Scientist: The target is a cupin domain-containing protein from Actinomycetes, possibly just one domain of it. Its sequence is MRIAPGEKVAEHDHPYSEEFIFLASGELRVDLDGEPVSLSAEQSLLVPRNVRHRLTNVGETEALAVFQLSPLAPRPELGHEDTEEGP

The starting binder is a nanobody, numbered sequentially rather than by an antibody scheme: QVQLVESGGGLVQAGGSLRLSCTASGYDISKFYLAWYRQAPGKERELVAAILGSTYTDYADSVKGRFTISRDNTKNTVSLQMDSLKPEDTAVYYCNARPLVFSPGEDYDFWGQGTQVTVSS

Structure prediction before any mutation:
Amino acid sequence: MRIAPGEKVAEHDHPYSEEFIFLASGELRVDLDGEPVSLSAEQSLLVPRNVRHRLTNVGETEALAVFQLSPLAPRPELGHEDTEEGP
Amino acid sequence: QVQLVESGGGLVQAGGSLRLSCTASGYDISKFYLAWYRQAPGKERELVAAILGSTYTDYADSVKGRFTISRDNTKNTVSLQMDSLKPEDTAVYYCNARPLVFSPGEDYDFWGQGTQVTVSS
């Protein structure tokens, strides 16, 4: 997603997924249920499930953001480490 | 490096209460997403409760009205008050902390070692 300078983006919350936002370039301010967070280039932001958020491009150039939804609930065993699943 | 230490687990009779506590060291967790998970034998680890900031909380349906998550930023702790406990609440309970913003190469998902809660009939 490309976000023009001064543009605001509101997203619906995701009741079953968390969202990761990677900022490839630019500068965003993100409001997470009233919690202000700054996001700079090459940083990632976690948006927990059921958290409303608004992104604002506070930079002077177009911001390039990549979004990924994880339908998997956070899992303490970190099943993503299948190579460690021995025995 | 963030280290999380749980306490307050134990054996309790059905209908009883326990308060779990998780203390973080190494970082100020005041802006972290904080959660309690549990894992019963033979089951997947599941979210129990989560807290962000001063106003956001999230609870599993199975614990709503019985469990309360809270945080104390001056003591760098997150707590889970568990009331009206049932045998199905028996599990290992894990503290989880996740920074909202992270850079490449940073750890972004921190877990305690767990505390056993056993609820007898």

Where is the site?

Colleague: On strands bearing the target's Glu18, Phe20, Leu32 and much of Glu35 to Leu46, plus loops carrying Asp33 and Pro48 to Val51. All structures and binding changes here are computer predictions, with nothing measured in a lab.

Scientist: Take the binder's Tyr33 to Phe in CDR1, with Tyr56 to Phe in CDR2. Tyr33 rests on the target's Pro48, while Tyr56 touches Val51 and hydrogen-bonds to the Arg49 backbone.

Colleague: The pair is predicted to be tolerated. Phe33 keeps Pro48, and Phe56 trades the hydrogen bond for contact with Asp33 and Asn50, retaining Val51. The binder's Leu100 loses its backbone bond to Leu46 but reaches Val37. Gains and losses may cancel, and the starting design remains the current lead.

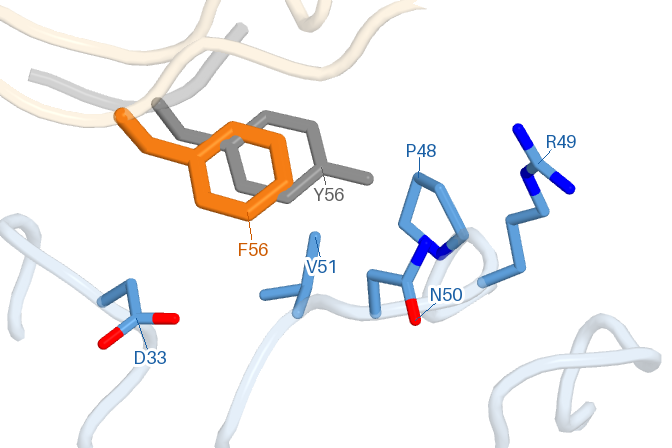
Tyr56 to Phe near the target's Asp33, Arg49, Asn50 and Val51, with the old side chain gray, the new one orange and target residues blue. Here and below, any dashes link polar atoms that lie close in one sampled model; the text counts only contacts that most of the models share.

Scientist: What about Phe102 to Tyr and Ser103 to His, in CDR3? Phe102 lies against the target's Phe20 and Ser44, bonding backbone to backbone with Ser44. Ser103 only grazes Glu42 and Gln43.

Colleague: That variant comes out behind in the prediction. Tyr102 keeps the same contacts and His103 settles against Gln43, so the contacts leave the loss unexplained.

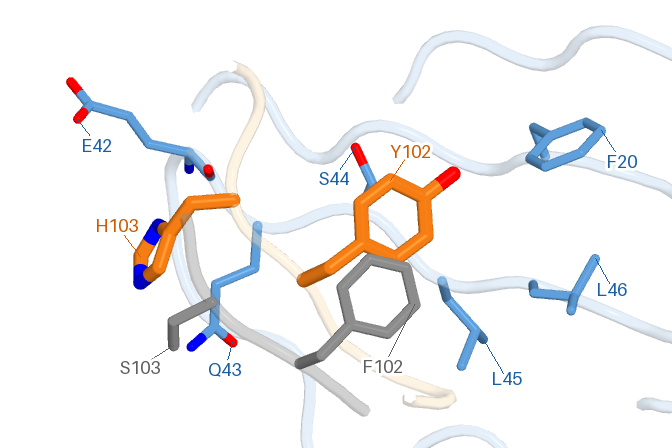
Phe102 to Tyr and Ser103 to His near the target's Phe20, Gln43 and Ser44.

Scientist: And Tyr56 to Phe with Ser103 to Arg, replacing the hydroxyls beside the target's Arg49 and Glu42?

Colleague: Predicted binding is about level, so neither swap is kept. Phe56 again meets Asp33, Asn50 and Val51. Arg103 only brushes Glu42, so its charge probably contributes little.

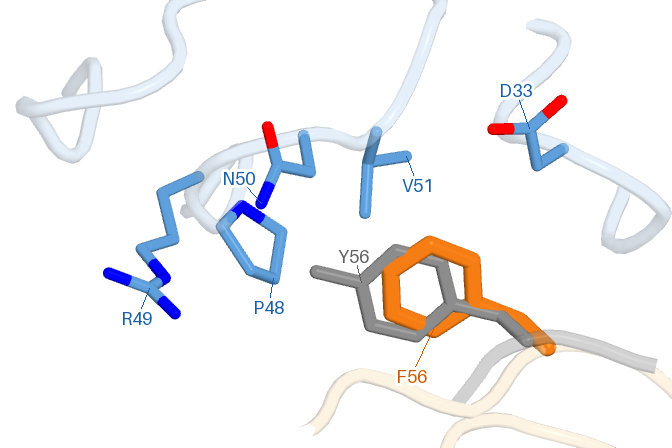
Tyr56 to Phe beside the target's Asp33, Asn50 and Val51.

Scientist: Consider Val101 to Tyr with Phe102 to His. Val101 sits against the target's Val37, Leu39 and Gln43, and Phe102 against Phe20 and Ser44.

Colleague: A large predicted loss, with no reliable placement of the binder. Tyrosine may crowd valine's space, or histidine may be too polar beside Phe20. The variant can't separate these.

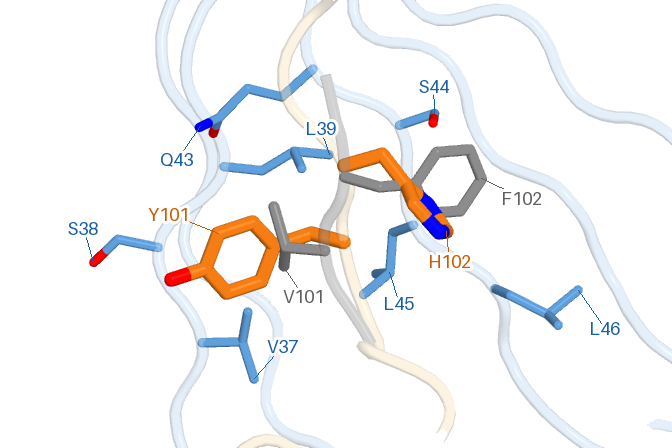
Val101 to Tyr and Phe102 to His by the target's Val37, Leu39, Gln43 and Ser44.

Scientist: How about Tyr33 to Ser and Leu100 to Ile? Tyr33 covers the target's Pro48. Leu100 touches Leu32 and makes that backbone bond with Leu46.

Colleague: They are predicted to impair binding. Ser33 has no consistent partner, and Ile100 touches Val37 instead of Leu32 and Leu46. New hydrogen bonds, from the binder's Ser54 to Glu35 and Ser103 to Gln43, apparently can't compensate.

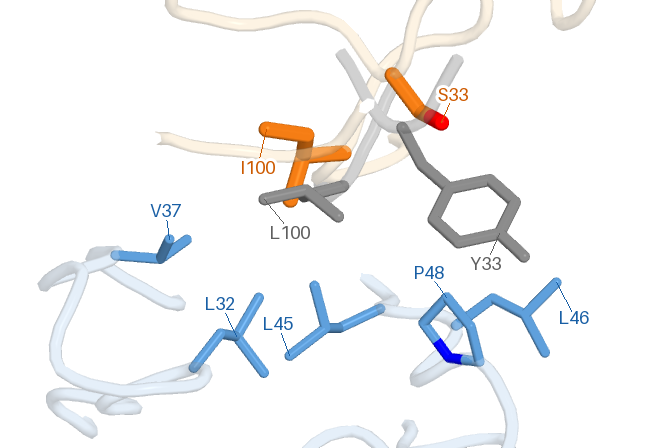
Leu100 to Ile and Tyr33 to Ser near the target's Leu32, Val37, Leu46 and Pro48.

Scientist: Ser103 to Val alone, where serine skims the target's Glu42 and Gln43?

Colleague: That is less likely to bind, by the model. Valine is just as marginal a contact, but the binder shifts: its Arg98 leaves Leu46, while Phe102 reaches Leu45 and Leu46. A side chain branched so close to the backbone may disturb the loop.

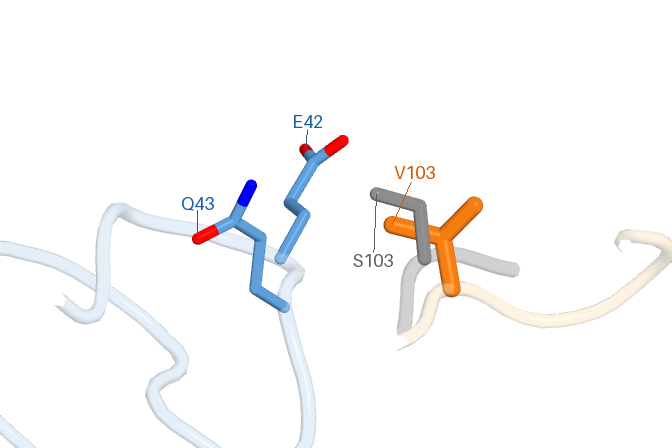
Ser103 to Val beside the target's Glu42 and Gln43.

Scientist: Then Tyr33 to Trp, over the target's Pro48, with Arg98 to Asn in CDR3. Arg98 forms a salt bridge with Glu18 and leans on Leu46.

Colleague: The combination is predicted to be damaging. Trp33 spans Leu46 and Pro48, but Asn98 holds nothing steadily. The binder moves, and Leu100 loses its backbone bond. Either the larger ring or the short, polar asparagine could be responsible.

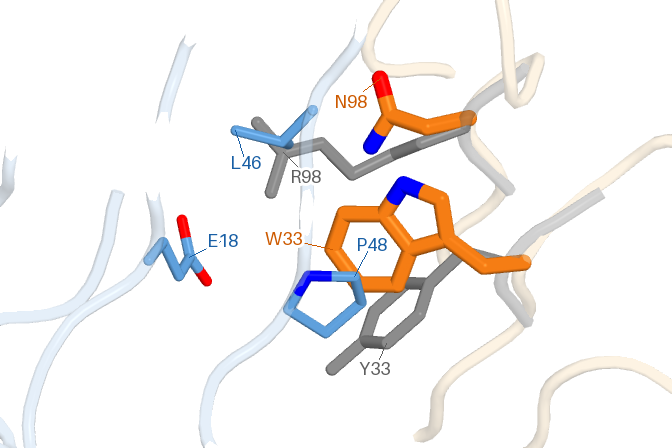
Tyr33 to Trp and Arg98 to Asn near the target's Glu18, Leu46 and Pro48, with the old binder overlaid on the new pose.

Scientist: What does Arg98 to His do by itself, given arginine's contacts with the target's Glu18 and Leu46?

Colleague: It makes little predicted difference, and the current lead stands. His98 retains Leu46 without the salt bridge, which suggests that this charge pair is dispensable.

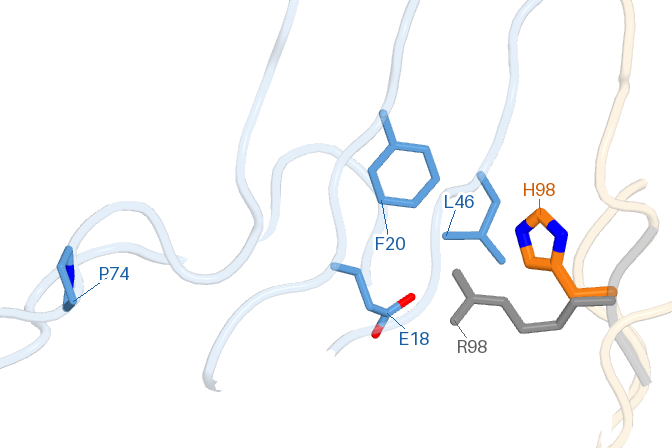
Arg98 to His near the target's Glu18, Phe20 and Leu46.

Scientist: Suppose Arg98 to His comes with Asp58 to Gln, in CDR2. Asp58 forms a salt bridge with the target's Arg49.

Colleague: Then the variant falls behind in the prediction. His98 still touches Leu46, but Gln58 hardly reaches Arg49 or Asn50. Since His98 alone is tolerated, the likely cause is losing the acid at 58, or losing both bridges together.

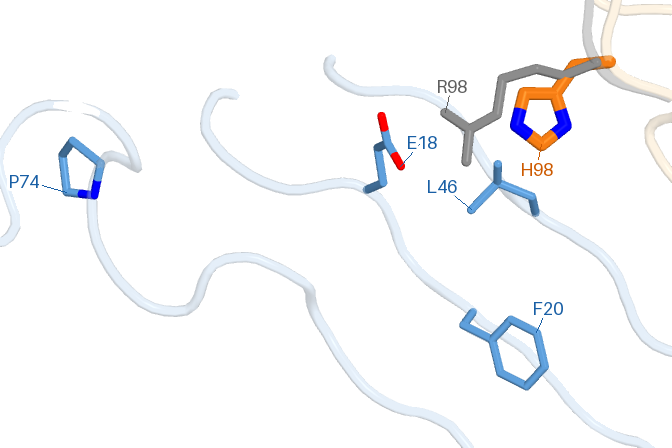
Arg98 to His beside the target's Glu18 and Leu46.

Scientist: Next is Tyr33 to Phe, on the target's Pro48, with Val101 to Leu, against Val37, Leu39 and Gln43.

Colleague: This is predicted to be severely damaging, and no trustworthy pose emerges. Phe33 is tolerated alongside Phe56, so suspicion falls on Leu101. As with tyrosine there, the space may not admit something larger than valine, though neither swap is isolated.

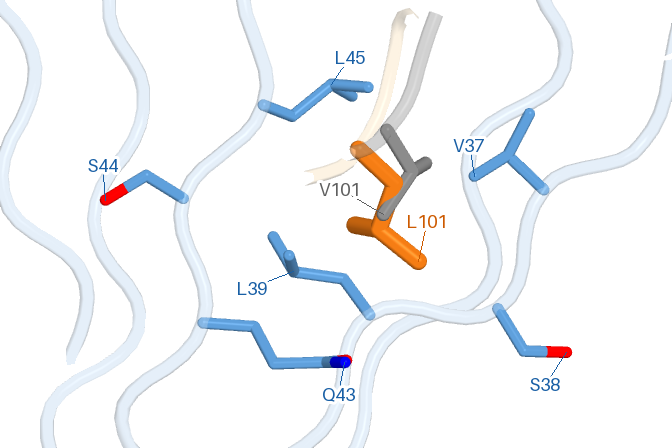
Val101 to Leu near the target's Val37, Leu39 and Gln43.

Scientist: And Asp58 to Ser with Arg98 to Phe, replacing the partners of the target's Arg49 and Glu18?

Colleague: A predicted loss. Ser58 makes no lasting contact, Phe98 stays on Leu46, and the binder shifts. This fits the idea that Arg49 needs an acidic partner, although Phe98 may share the blame.

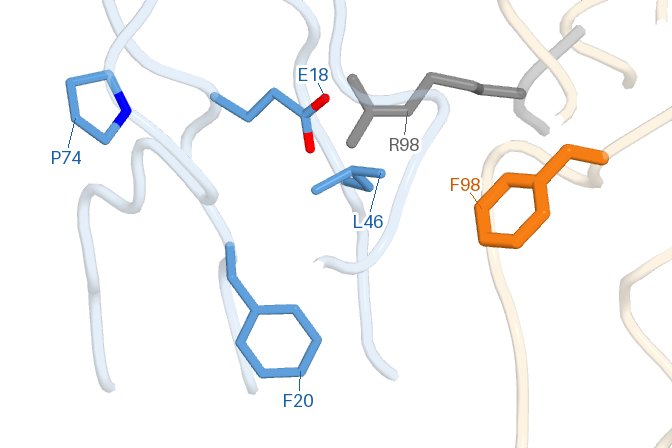
Arg98 to Phe near the target's Glu18, Phe20 and Leu46.

Scientist: What about Tyr56 to Phe alone? The tyrosine bonds to the target's Arg49 backbone and touches Val51.

Colleague: It is predicted to improve binding, and becomes the current lead. Phe56 lies against Asp33, Asn50 and Val51, although the binder's Val101 lets go of Leu39. Freed from its hydrogen bond, the ring may fit this loop surface better. The Phe33 and Arg103 swaps may mask that benefit in the paired variants.

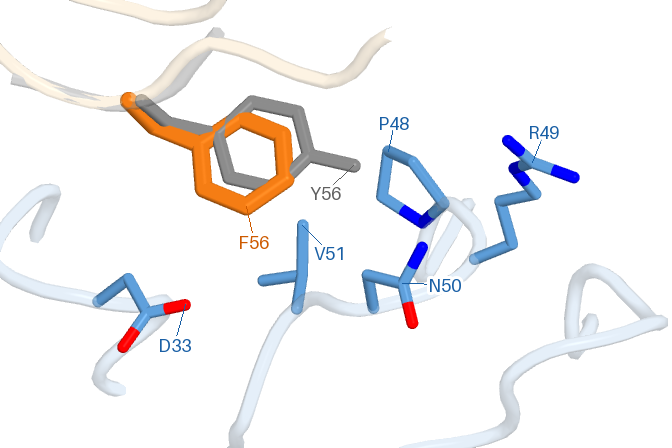
Tyr56 to Phe among the target's Asp33, Arg49, Asn50 and Val51.

Scientist: On that background, take Arg98 to Leu and Pro104 to Arg. Arg98 contacts the target's Glu18 and Leu46, while Pro104 just brushes Glu42.

Colleague: The prediction hardly moves, so both are left out. Leu98 keeps Leu46, and Arg104 remains at the fringe of Glu42. In a shifted pose, Tyr33 gains Val51 and Leu100 loses Leu32. Again, covering Leu46 seems enough at 98.

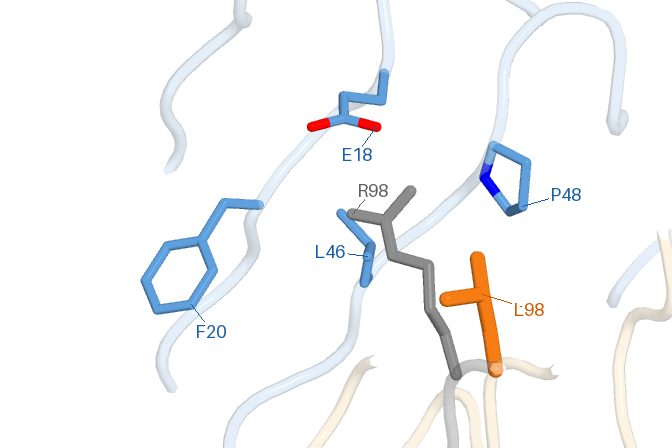
Arg98 to Leu near the target's Glu18 and Leu46.

Scientist: How do Tyr33 to Ile and Asp58 to Tyr fare? Tyr33 rests on the target's Pro48. In the current lead, Asp58 pairs with Arg49 and also hydrogen-bonds to Asn50.

Colleague: They come out far behind in the prediction, without a dependable pose. Losing the flat ring on Pro48 and replacing a small acid with a bulky neutral residue could each contribute.

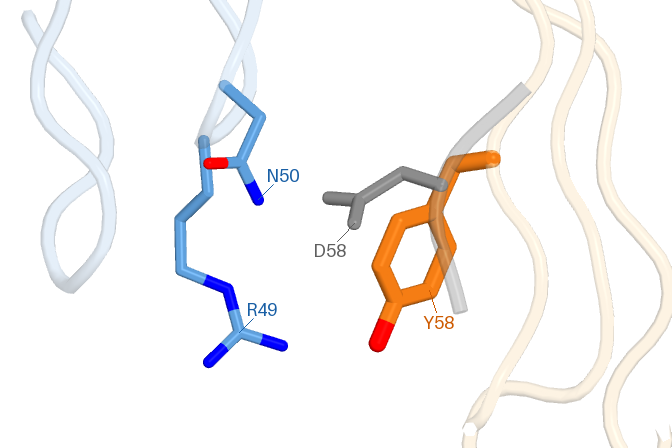
Asp58 to Tyr beside the target's Arg49 and Asn50.

Scientist: Consider Gly53 to Phe and Asp58 to Glu, both in CDR2. Gly53 scarcely meets the target's Glu35, and Asp58 holds Arg49 and Asn50.

Colleague: This pair is predicted to be advantageous, and joins Phe56 in the current lead. Phe53 reaches Leu32 and Glu35, while Glu58 preserves the salt bridge and hydrogen bond. The binder's Leu47 loses Arg49 and its Val101 loses Val37. Adding nonpolar contact while keeping the charge is a plausible explanation, but neither swap can be credited alone.

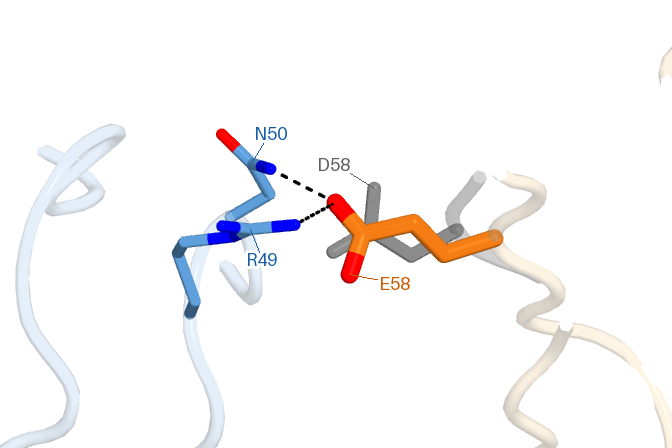
Asp58 to Glu beside the target's Arg49 and Asn50.

Scientist: Now Asp28 to Pro with Tyr33 to Phe, in CDR1. Asp28 has no regular partner, and Tyr33 now touches the target's Leu46 and Pro48.

Colleague: By the model, that variant is less likely to bind. Phe33 keeps both contacts, Pro28 makes none, and the binder's Thr55 gains a hydrogen bond to Asp33. The contacts don't explain it; proline might strain the loop, or tyrosine's hydroxyl might matter.

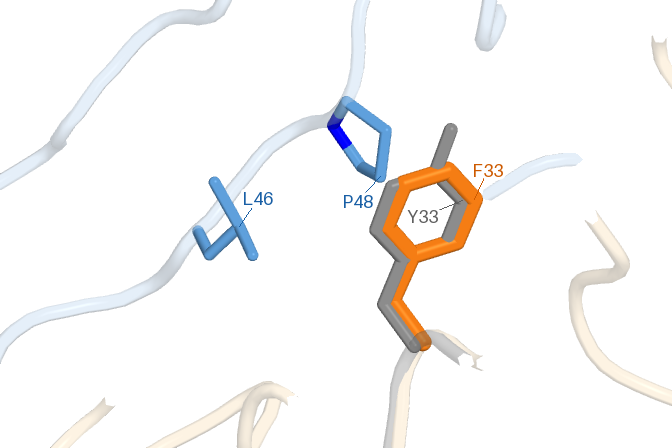
Tyr33 to Phe near the target's Leu46 and Pro48.

Scientist: What of Pro99 to Leu with Ser103 to Arg? Pro99 lightly touches the target's Leu46, as Ser103 does Glu42 and Gln43.

Colleague: They are predicted to be tolerated, without displacing the current lead. Leu99 stays peripheral, Arg103 forms a salt bridge with Glu42, and Leu100 loses Leu32. A bridge at the rim may be worth little, or be offset by that loss.

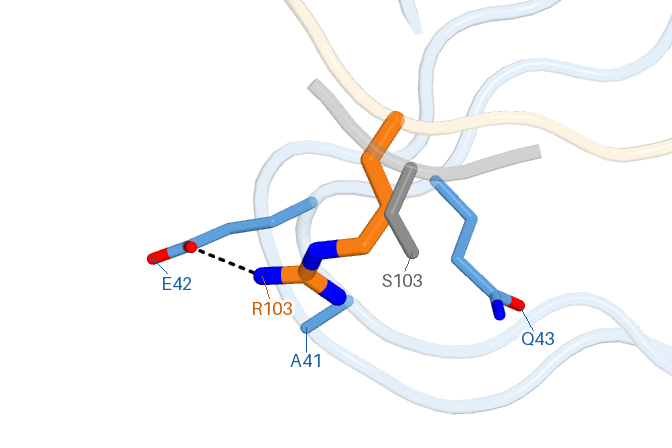
Ser103 to Arg near the target's Glu42 and Gln43.

Scientist: And Pro99 to Leu alone, at the edge of the target's Leu46?

Colleague: Neutral in the prediction, and not adopted. Leu99 still only grazes Leu46. The binder's Tyr108 gains Phe20, while Tyr33 loses Leu46 and Leu100 loses Leu32, perhaps an even trade. It also suggests that Arg103 adds little.

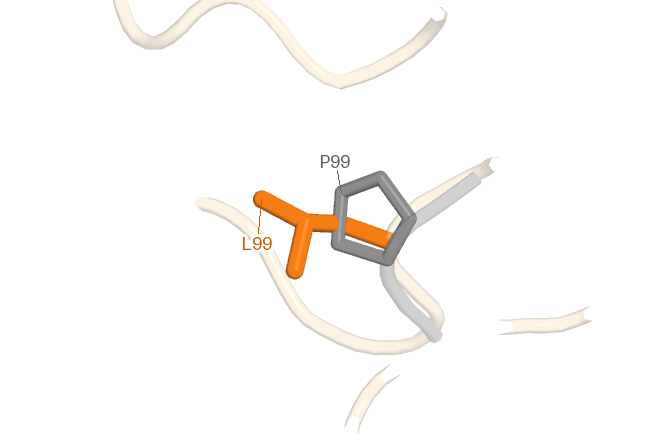
Pro99 to Leu, with the old binder overlaid on the new pose and no target residue near enough to show.

Scientist: How about Ser30 to Lys in CDR1, with Ser103 to Arg? Ser30 has no steady contact, and Ser103 skirts the target's Glu42 and Gln43.

Colleague: Predicted binding is essentially unchanged, so the current lead stays. Lys30 finds no partner, and Arg103 lies against Gln43 without bridging to Glu42. Neither charge seems placed to help.

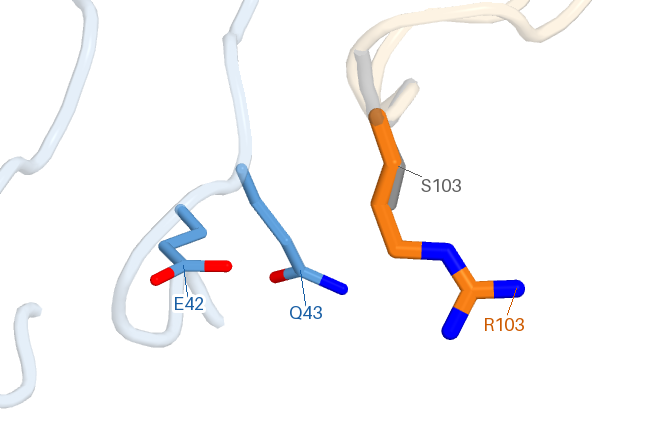
Ser103 to Arg beside the target's Glu42 and Gln43.

Scientist: Which design is best overall?

Colleague: The one carrying Gly53 to Phe, Tyr56 to Phe and Asp58 to Glu. It comes out far ahead of the start in the prediction, with a confidently modelled interface: QVQLVESGGGLVQAGGSLRLSCTASGYDISKFYLAWYRQAPGKERELVAAILFSTFTEYADSVKGRFTISRDNTKNTVSLQMDSLKPEDTAVYYCNARPLVFSPGEDYDFWGQGTQVTVSS

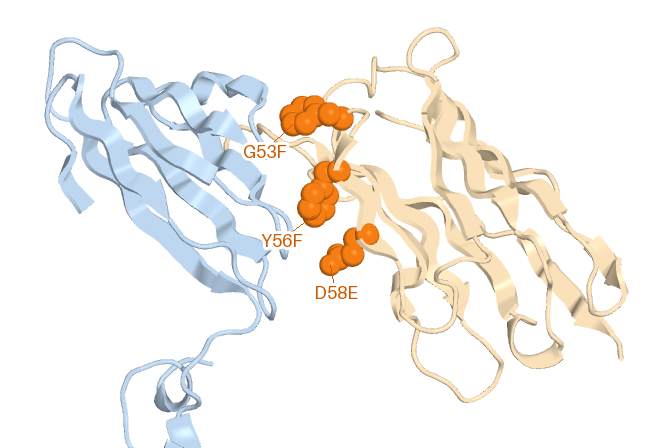
The final complex, with the target pale blue, the binder pale orange and the changed side chains as orange spheres.

Scientist: So what does this target want from a binder?

Colleague: In CDR2, the predictions favor phenylalanine at 56 against the target's Asp33, Asn50 and Val51. They also favor phenylalanine at 53, over Leu32 and Glu35, together with glutamate at 58, facing Arg49 and Asn50. In CDR1, tyrosine is the best-supported choice at 33, covering Leu46 and Pro48.

In CDR3, they favor keeping Leu100, Val101 and Phe102, which contact the target's Leu32, Gln43 and Phe20 respectively, with backbone bonds from Leu100 to Leu46 and Phe102 to Ser44. Position 98 appears to need a side chain that reaches Leu46, whether arginine, histidine or leucine.

The predictions argue against valine at 103 and, from paired swaps only, against removing the acid at 58, losing the ring at 33, enlarging 101 or replacing 100 or 102. Extra positive charge at 30, 103 or 104 brings no predicted gain.